Engineer: One arginine in a loop of the target hydrogen-bonds with three residues of our starting nanobody. The target is the protein GrpE, from Eubacteriales.

Target sequence: MENNTPVDKNKEISQETFEPALEKKAEEGTKTEEITEKGETTEMVNIEELKRQYDEQLKRSDEYYQRLIRMQADFENYRRRVGKEKEELLKFAAEDLIVKLLPVLDNFERALVAPNEDNQNTSKFKEGIEMIYRQFIDVLVKEGLSIIPTVGQQFDPVNHEVILQEEIEGQPDNNIIEELRRGYFFKGKVIRPAWVKVARSGKS

Starting nanobody: QVQLVESGGGLVQAGGSLRLSCAASGFTSRYYAMAWYRQAPGKEREWVAAIITKSNNTKYADSVKGRFTISRDNAKNTVYLQMNSLKPEDTAVYYCYVQFFLNYWGQGTQVTVSA

Backbone model:
Amino acid sequence: MENNTPVDKNKEISQETFEPALEKKAEEGTKTEEITEKGETTEMVNIEELKRQYDEQLKRSDEYYQRLIRMQADFENYRRRVGKEKEELLKFAAEDLIVKLLPVLDNFERALVAPNEDNQNTSKFKEGIEMIYRQFIDVLVKEGLSIIPTVGQQFDPVNHEVILQEEIEGQPDNNIIEELRRGYFFKGKVIRPAWVKVARSGKS
Amino acid sequence: QVQLVESGGGLVQAGGSLRLSCAASGFTSRYYAMAWYRQAPGKEREWVAAIITKSNNTKYADSVKGRFTISRDNAKNTVYLQMNSLKPEDTAVYYCYVQFFLNYWGQGTQVTVSA
Repeated sequence: MENNTPVDKNKEISQETFEPALEKKAEEGTKTEEITEKGETTEMVNIEELKRQYDEQLKRSDEYYQRLIRMQADFENYRRRVGKEKEELLKFAAEDLIVKLLPVLDNFERALVAPNEDNQNTSKFKEGIEMIYRQFIDVLVKEGLSIIPTVGQQFDPVNHEVILQEEIEGQPDNNIIEELRRGYFFKGKVIRPAWVKVARSGKS
Repeated sequence: QVQLVESGGGLVQAGGSLRLSCAASGFTSRYYAMAWYRQAPGKEREWVAAIITKSNNTKYADSVKGRFTISRDNAKNTVYLQMNSLKPEDTAVYYCYVQFFLNYWGQGTQVTVSA
């Protein structure tokens, strides 16, 4: 019961159970001597049965080899497919976290652009926070974050969302004149459109 | 630490020219866009021109198109506004603006065009 070695599934290394040595001598003993008798008949029968078993093993070996080749090809195809799926998953694995961090980036922006209260200690502290913010942004940029350009761009409904519009003479129609909230790409995908103010060149 | 310093403003007669400069320091990576805005007395700040850093594409307000040219010098981290054929209505404080992960403004430089 216990000597049934479950770890020995490679007991089928039992490829070694084949009889390689007998293959070459199967025909040799029967040639010229056996003219009569039982000895000849018995010997011929044994040799023929051995050759038949040998041929059967060769056929089985070829069938296993053909299966092995097919299995290798299937496994290579499977590995390639899984590798592509893994790459796609890793490419966008951080997206949900990045989206949740955007309000934190907004809060940094709000704090850092707010007017100083004419306090030298507050100004120096704010400079230190800006340096930390820049380090944080650099990390996110290395992961694939980038801002959506706004000022000077024509409005694009894929990248931008109009929040305000203003009739202004001398401005190109639908030109972005102010950014109201930062928009972001992640690895080329819009994860949040920018909020913009656009110019309207009149009531047309 | 990012700083924008405008220069080149002054008093000029109508039809004259001025060249504004905006020196940007403290940027270690490419900013996305640079622009000029202006604010005349009693008016709201208005956009004048922009240059997109990556493509060097430029855009202008219709009121200055053909007269003003925005350009940049990457080696000096400086953006220029060449203002030609100046008119009294171009009188304003001109502000440099840089879009990066924060939006940065310069202190402004006065341009006055006398009739």

Analyst: That is GrpE's R182, which meets the binder's CDR3 loop. Numbering runs sequentially along each chain, without an antibody scheme. Every structure and binding effect here is a computed prediction, and none is measured.

Engineer: The first mutant is Q99E+N103Q, in CDR3. Q99 touches GrpE's I147 and hydrogen-bonds to T150 and E179, while N103 bonds to E179 and R182. How does binding shift, if at all?

Analyst: It is predicted to shift downward, with no reliable pose. A glutamate beside the target's E179 may be repelled, and glutamine may be too long at 103, but the effects can't be separated.

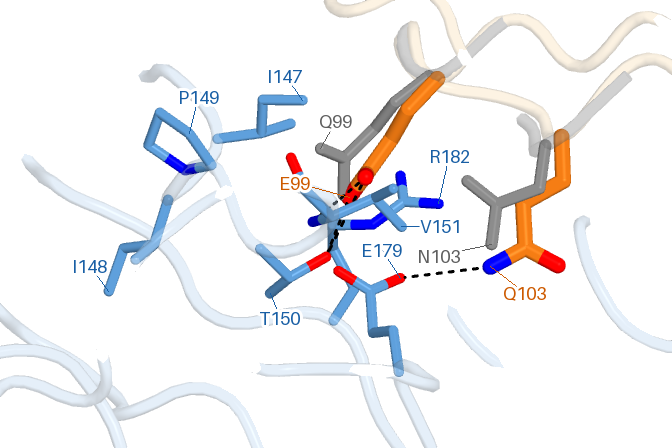
Q99E+N103Q near GrpE's T150, E179 and R182, with old side chains gray, new ones orange and target residues blue. Only one of the repeated predictions is pictured each time, with dashes for its possible hydrogen bonds; the text counts only contacts that most of the models share.

Engineer: In CDR1, G26's backbone bonds to the target's R134, and Y32 rests against its I147. Does G26P+Y32R bind more strongly than the parent?

Analyst: No, predicted binding weakens, and the placement is uncertain. Proline restricts the backbone and arginine brings charge to a nonpolar contact, so either could be responsible.

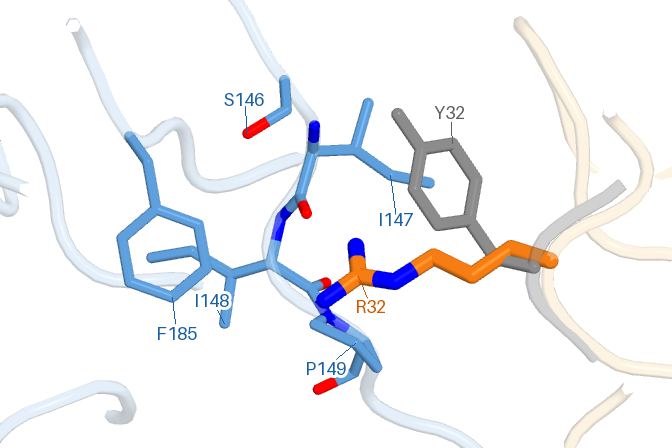
Y32R laid onto the parent's pose, near GrpE's I147 and P149.

Engineer: L102 in CDR3 sits against GrpE's E109, L112, E130 and Y133. What does L102F do to the strength of the complex?

Analyst: It weakens the modelled complex, leaving no dependable pose. Since both residues are hydrophobic, the ring's size or shape is the likely problem.

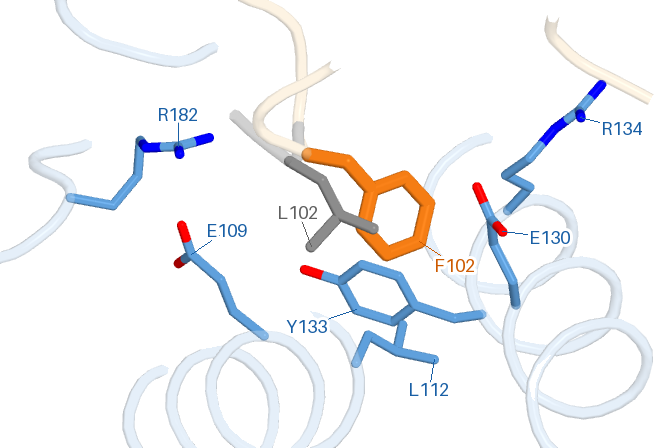
L102F among GrpE's E109, L112, E130 and Y133.

Engineer: L102D+N103R changes that leucine and the asparagine bonded to the target's E179 and R182. Is binding worse or better?

Analyst: Worse, by prediction, and the binder finds no clear position. Aspartate would face GrpE's E109 and E130, and arginine its R182, so both may meet like charges.

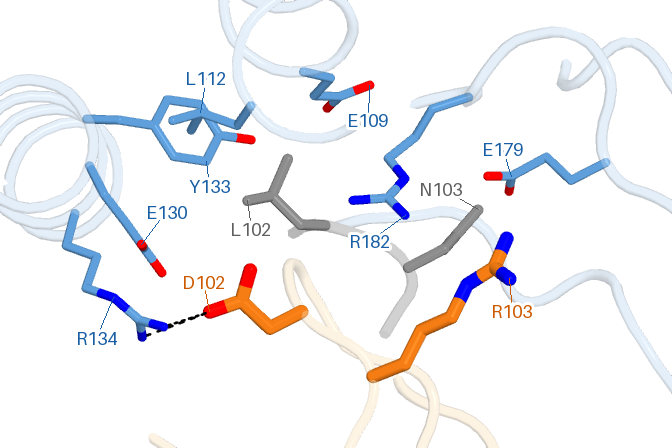
L102D+N103R near GrpE's E109, E130, E179 and R182.

Engineer: F100E+L102I alters the same leucine, plus F100, whose backbone bonds to GrpE's R182. Is it tolerated without loss of affinity?

Analyst: Yes, and predicted affinity even improves, so this becomes the parent. E100 keeps the backbone bond and adds a salt bridge to the target's R134, while I102 still touches E109, L112 and Y133. The binder's R30 now pairs with GrpE's D138, and Y104 bonds to R134 as G26 lets go. The added charge pairing plausibly helps, though neither edit is isolated.

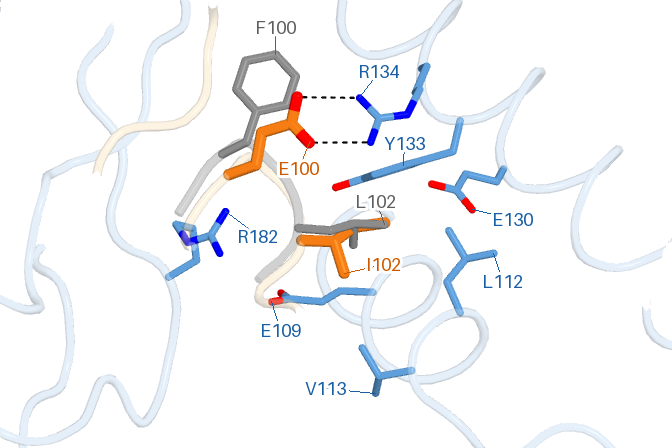
F100E+L102I near GrpE's L112, Y133, R134 and R182.

Engineer: In this parent's CDR2, I52 and K59 both touch the target's G152, and K59 hydrogen-bonds to Q154 and N175. Which way does binding move with I52V+K59L?

Analyst: Downward, in the model. V52 only grazes the target, and L59 lies against G152 and N175 without hydrogen bonds. The binder's F101 also loses its backbone bond to GrpE's Y133. Shorter reach and lost polar bonds could both matter.

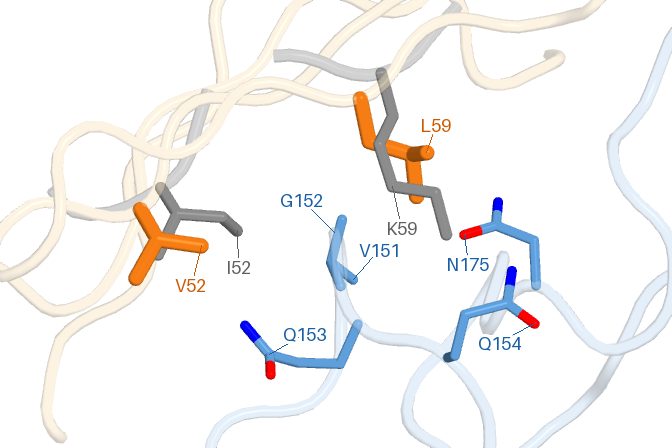
I52V+K59L beside GrpE's G152, Q153, Q154 and N175.

Engineer: I102 contacts the target's E109, L112 and Y133. Does I102N bring stronger binding?

Analyst: No, computed binding weakens and the pose becomes unreliable. Asparagine is similar in size but polar, which suggests that L112 and Y133 prefer a nonpolar partner.

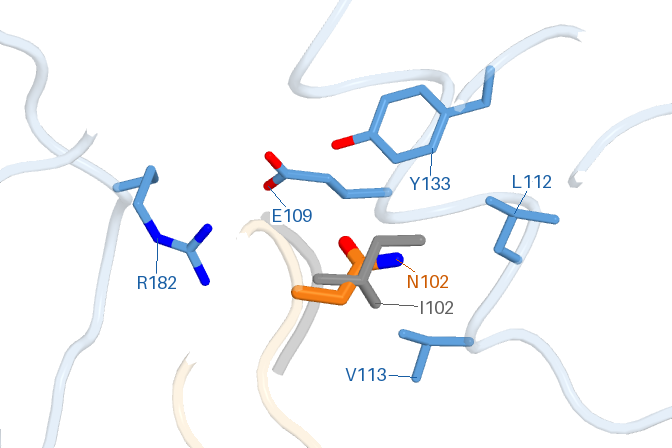
I102N near GrpE's E109, L112 and Y133.

Engineer: I52 touches GrpE's G152. F101, in CDR3, nestles among its I137, V141, I147 and Y184, with backbone bonds to Y133 and R182. What does I52L+F101S do to the complex?

Analyst: It weakens it greatly in the prediction, and no trustworthy pose emerges. Serine would leave that hydrophobic pocket mostly empty. That is the likelier cause, though I52L comes with it.

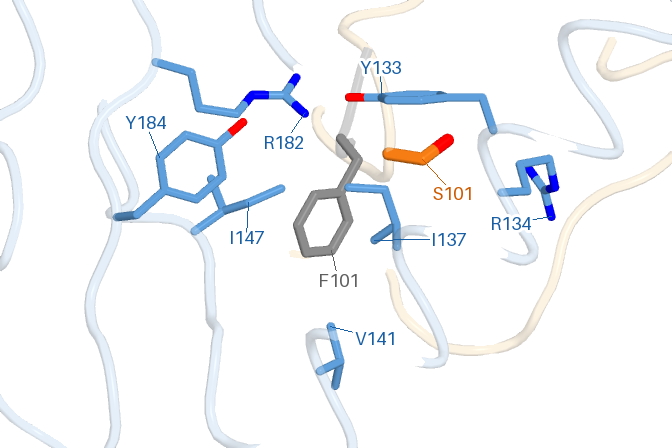
F101S amid GrpE's I137, V141, I147 and Y184.

Engineer: R30 in CDR1 forms a salt bridge with the target's D138 but lies near its positive R134. Is binding worse or better with R30Y?

Analyst: Neither; the prediction is about the same, and the parent stays. Y30 makes no lasting contact. Losing an attraction and a repulsion together may roughly cancel out.

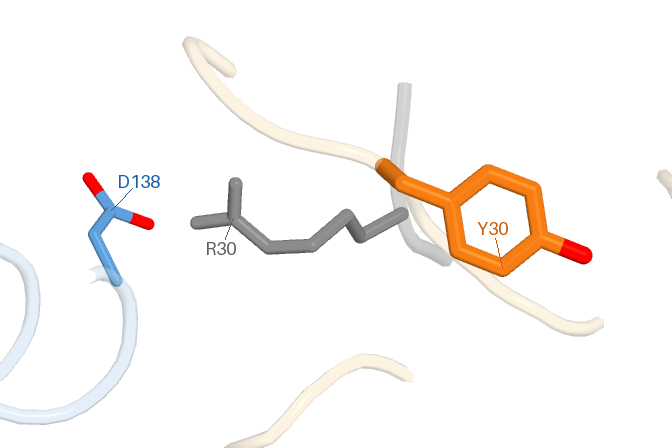
R30Y near GrpE's D138.

Engineer: A33 in CDR1 just brushes GrpE's V151, and N103 bonds to its E179 and R182. Is A33D+N103S tolerated?

Analyst: No, much of the predicted affinity is lost, along with any definite pose. Aspartate puts charge beside a valine, and serine may be too short to bridge the asparagine's partners.

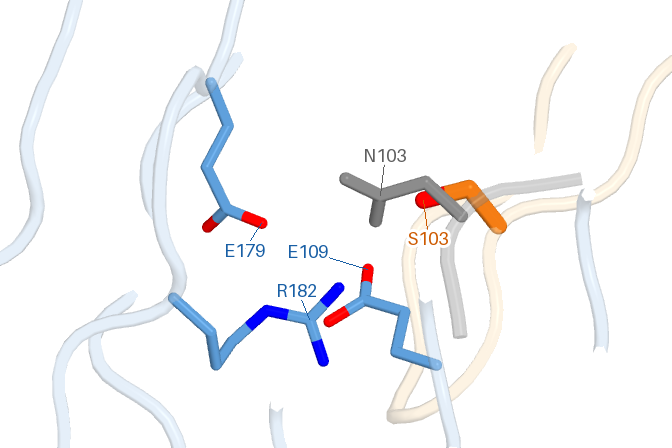
N103S near GrpE's E179 and R182.

Engineer: A50 in CDR2 lightly touches the target's V151 and G152, and F101 occupies the hydrophobic pocket. How does binding shift with A50L+F101Q?

Analyst: Sharply downward, as computed, with the docking unresolved. Glutamine is a polar substitute for a buried ring, and leucine may also crowd position 50.

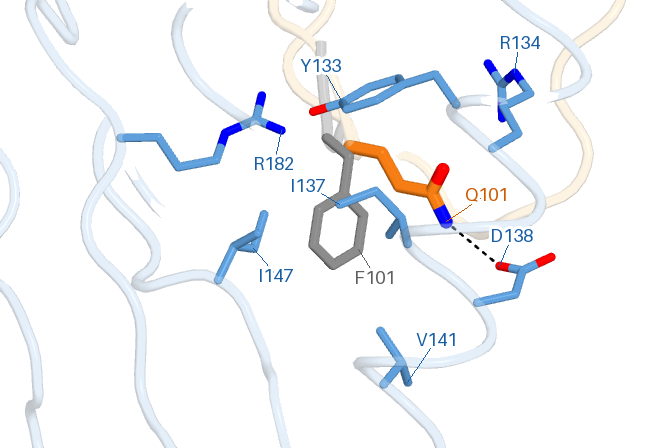
F101Q near GrpE's I137, V141 and I147.

Engineer: F27 in CDR1 grazes GrpE's R134, and I102 lies against its E109, L112 and Y133. Does F27W+I102K outdo the parent?

Analyst: No, binding is expected to weaken. W27 has no consistent contact. K102 touches L112, bonds to its backbone and forms a salt bridge with E130, but no longer rests on Y133. The new polar bonds may not repay the lost packing, although the tryptophan could share the blame.

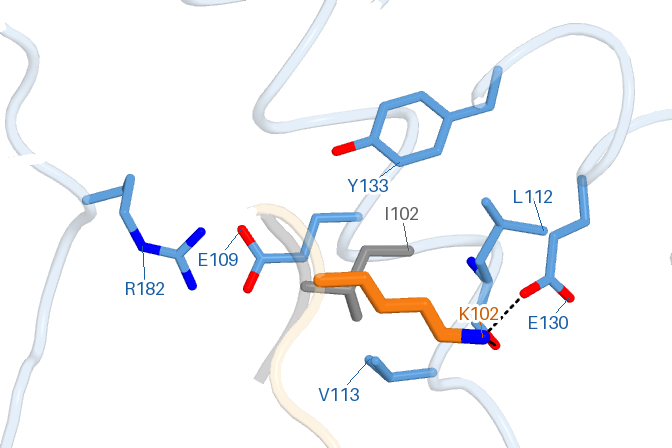
I102K near GrpE's L112, E130 and Y133.

Engineer: F101I+I102D replaces both the ring in the pocket and the isoleucine against the target's L112 and Y133. What happens to the strength of the complex?

Analyst: Its predicted strength falls steeply, and no convincing arrangement is found. Isoleucine may fill the pocket poorly, while aspartate brings negative charge to a hydrophobic patch edged by glutamates.

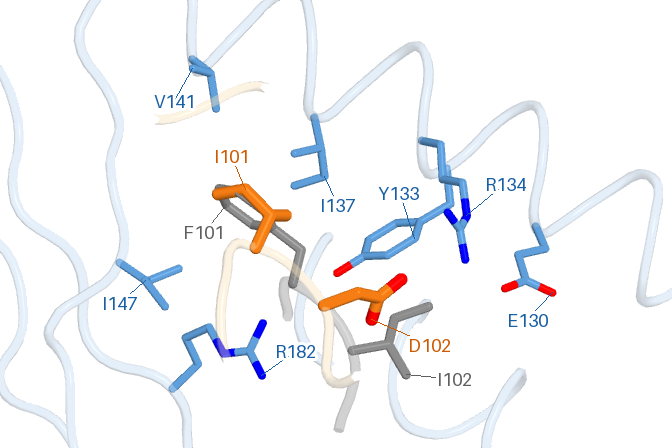
F101I+I102D near GrpE's Y133, I137, V141 and I147.

Engineer: Q99 bonds to GrpE's T150 and E179, and E100 to its R134 and R182. Is binding worse or better with Q99Y+E100I?

Analyst: Far worse in the model, with no settled pose. Isoleucine cannot make the salt bridge, and tyrosine probably cannot reproduce the glutamine's bonds. The earlier binder docks without that salt bridge, which casts some suspicion on Q99Y.

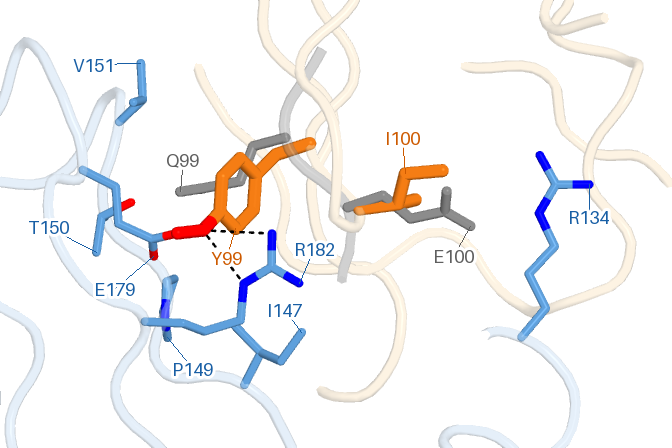
Q99Y+E100I near GrpE's R134, T150, E179 and R182.

Engineer: A50P+F101L changes the alanine skimming the target's V151 and G152, and the pocket phenylalanine. Is affinity preserved?

Analyst: No, predicted affinity drops heavily and the pose is in doubt. Proline may distort the binder's strand, and leucine lacks the ring's broad face. Every F101 replacement has fared badly, though always alongside another edit.

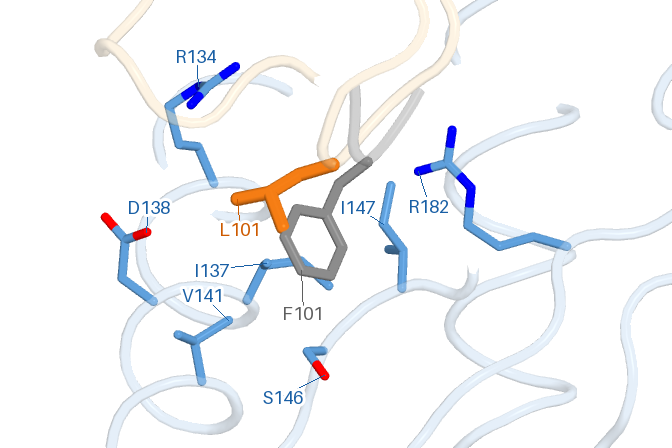
F101L near GrpE's I137, V141 and I147.

Engineer: Y32 in CDR1 leans on GrpE's I147. How does binding shift with Y32V?

Analyst: It is predicted to shift upward, making this the new parent. V32 touches both I147 and P149. Elsewhere, the binder's Y37 gains contact with the target's V151, and K59 and D62 with its P172. A compact nonpolar side chain may let the surfaces settle together better.

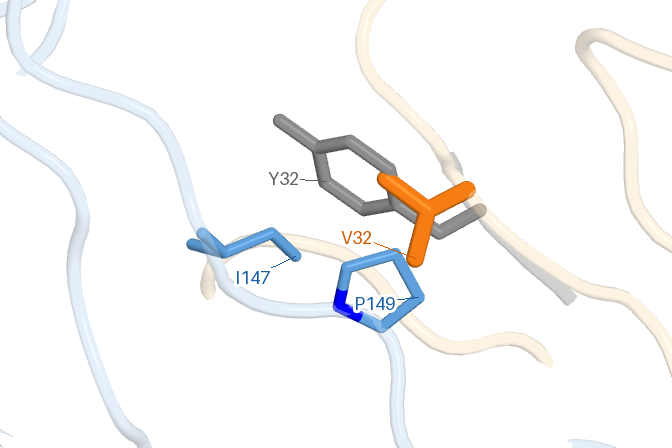
Y32V beside GrpE's I147 and P149.

Engineer: In that parent, R30 pairs with the target's D138, touches V141 and remains near R134, while I52 touches Q153. Does R30Y+I52L give stronger binding?

Analyst: Yes, stronger binding is predicted, and both edits carry forward. Y30 lies against GrpE's I137, D138 and V141 and hydrogen-bonds to D138, without the arginine's repulsion. L52 reaches P149 as well as Q153. R30Y alone makes little difference in the earlier parent, so the gain may come from L52, from V32 helping the tyrosine settle, or from the combination.

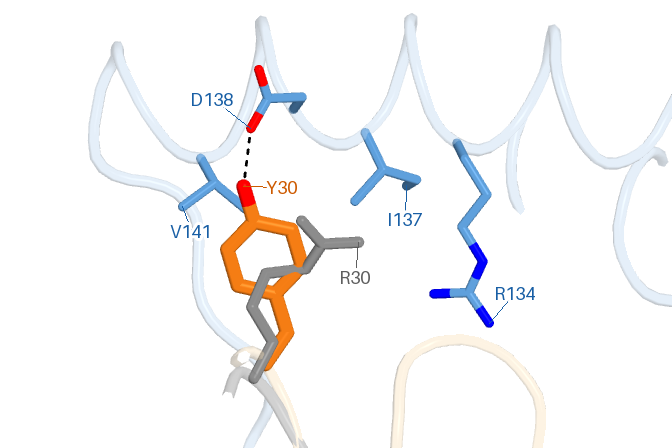
R30Y near GrpE's R134, I137, D138 and V141.

Engineer: A35, at the end of CDR1, makes only faint contact with the target's V151. What does A35L do to the complex?

Analyst: It weakens the computed complex, so the parent stands. L35 does press against V151, but the framework's Y37 loses that contact and its bond to GrpE's I177 backbone, and W47 loses its backbone bond to Q171. The extra bulk seems to displace useful neighbours.

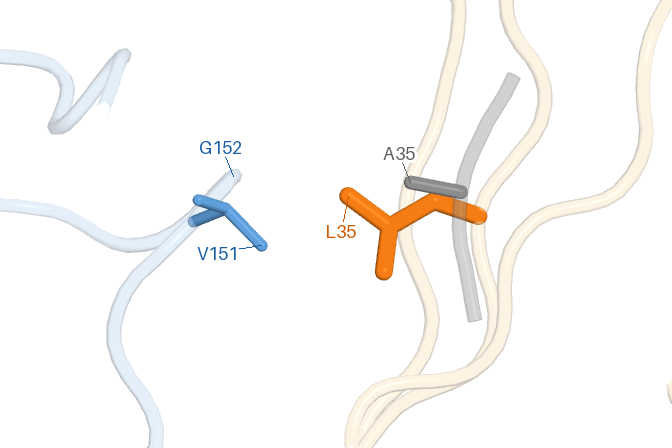
A35L beside GrpE's V151 and G152.

Engineer: Which design comes out best overall?

Analyst: The one carrying R30Y+Y32V+I52L+F100E+L102I. It is predicted to bind far better than the start, with a confidently modelled interface.

Final nanobody: QVQLVESGGGLVQAGGSLRLSCAASGFTSYYVAMAWYRQAPGKEREWVAAILTKSNNTKYADSVKGRFTISRDNAKNTVYLQMNSLKPEDTAVYYCYVQEFINYWGQGTQVTVSA

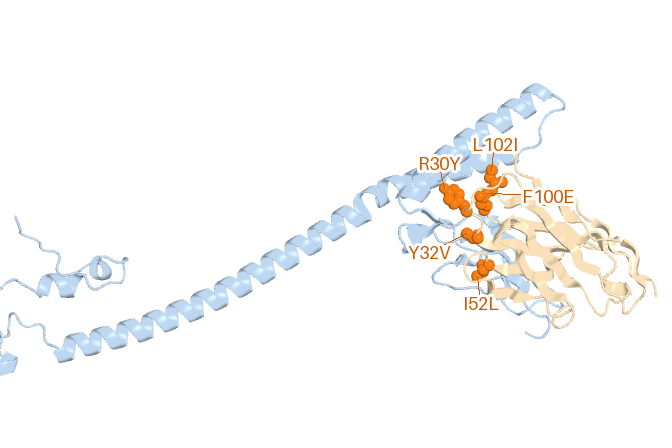
The final complex, with GrpE pale blue, the binder pale orange and side chains that differ from the start as orange spheres.

Engineer: So what does this target want from a binder?

Analyst: The predictions favor a CDR3 with phenylalanine at 101, in GrpE's pocket of I137, V141, I147 and Y184, and a branched aliphatic residue at 102, against L112 and Y133. Around these they favor Q99 bonding to the target's T150 and E179, N103 bridging E179 and R182, and E100 pairing with R134. Much of that evidence comes from paired edits.

Outside CDR3, they favor a compact valine at 32 against GrpE's I147 and P149, with Y30 and L52 added together. K59 keeps its polar bonds, and a small residue at 35 leaves room for the framework's Y37 and W47 to meet the target. They disfavor replacing the ring at 101, putting aromatic, polar or charged residues at 102, disturbing the amides at 99 and 103, and adding bulk beside the target's V151.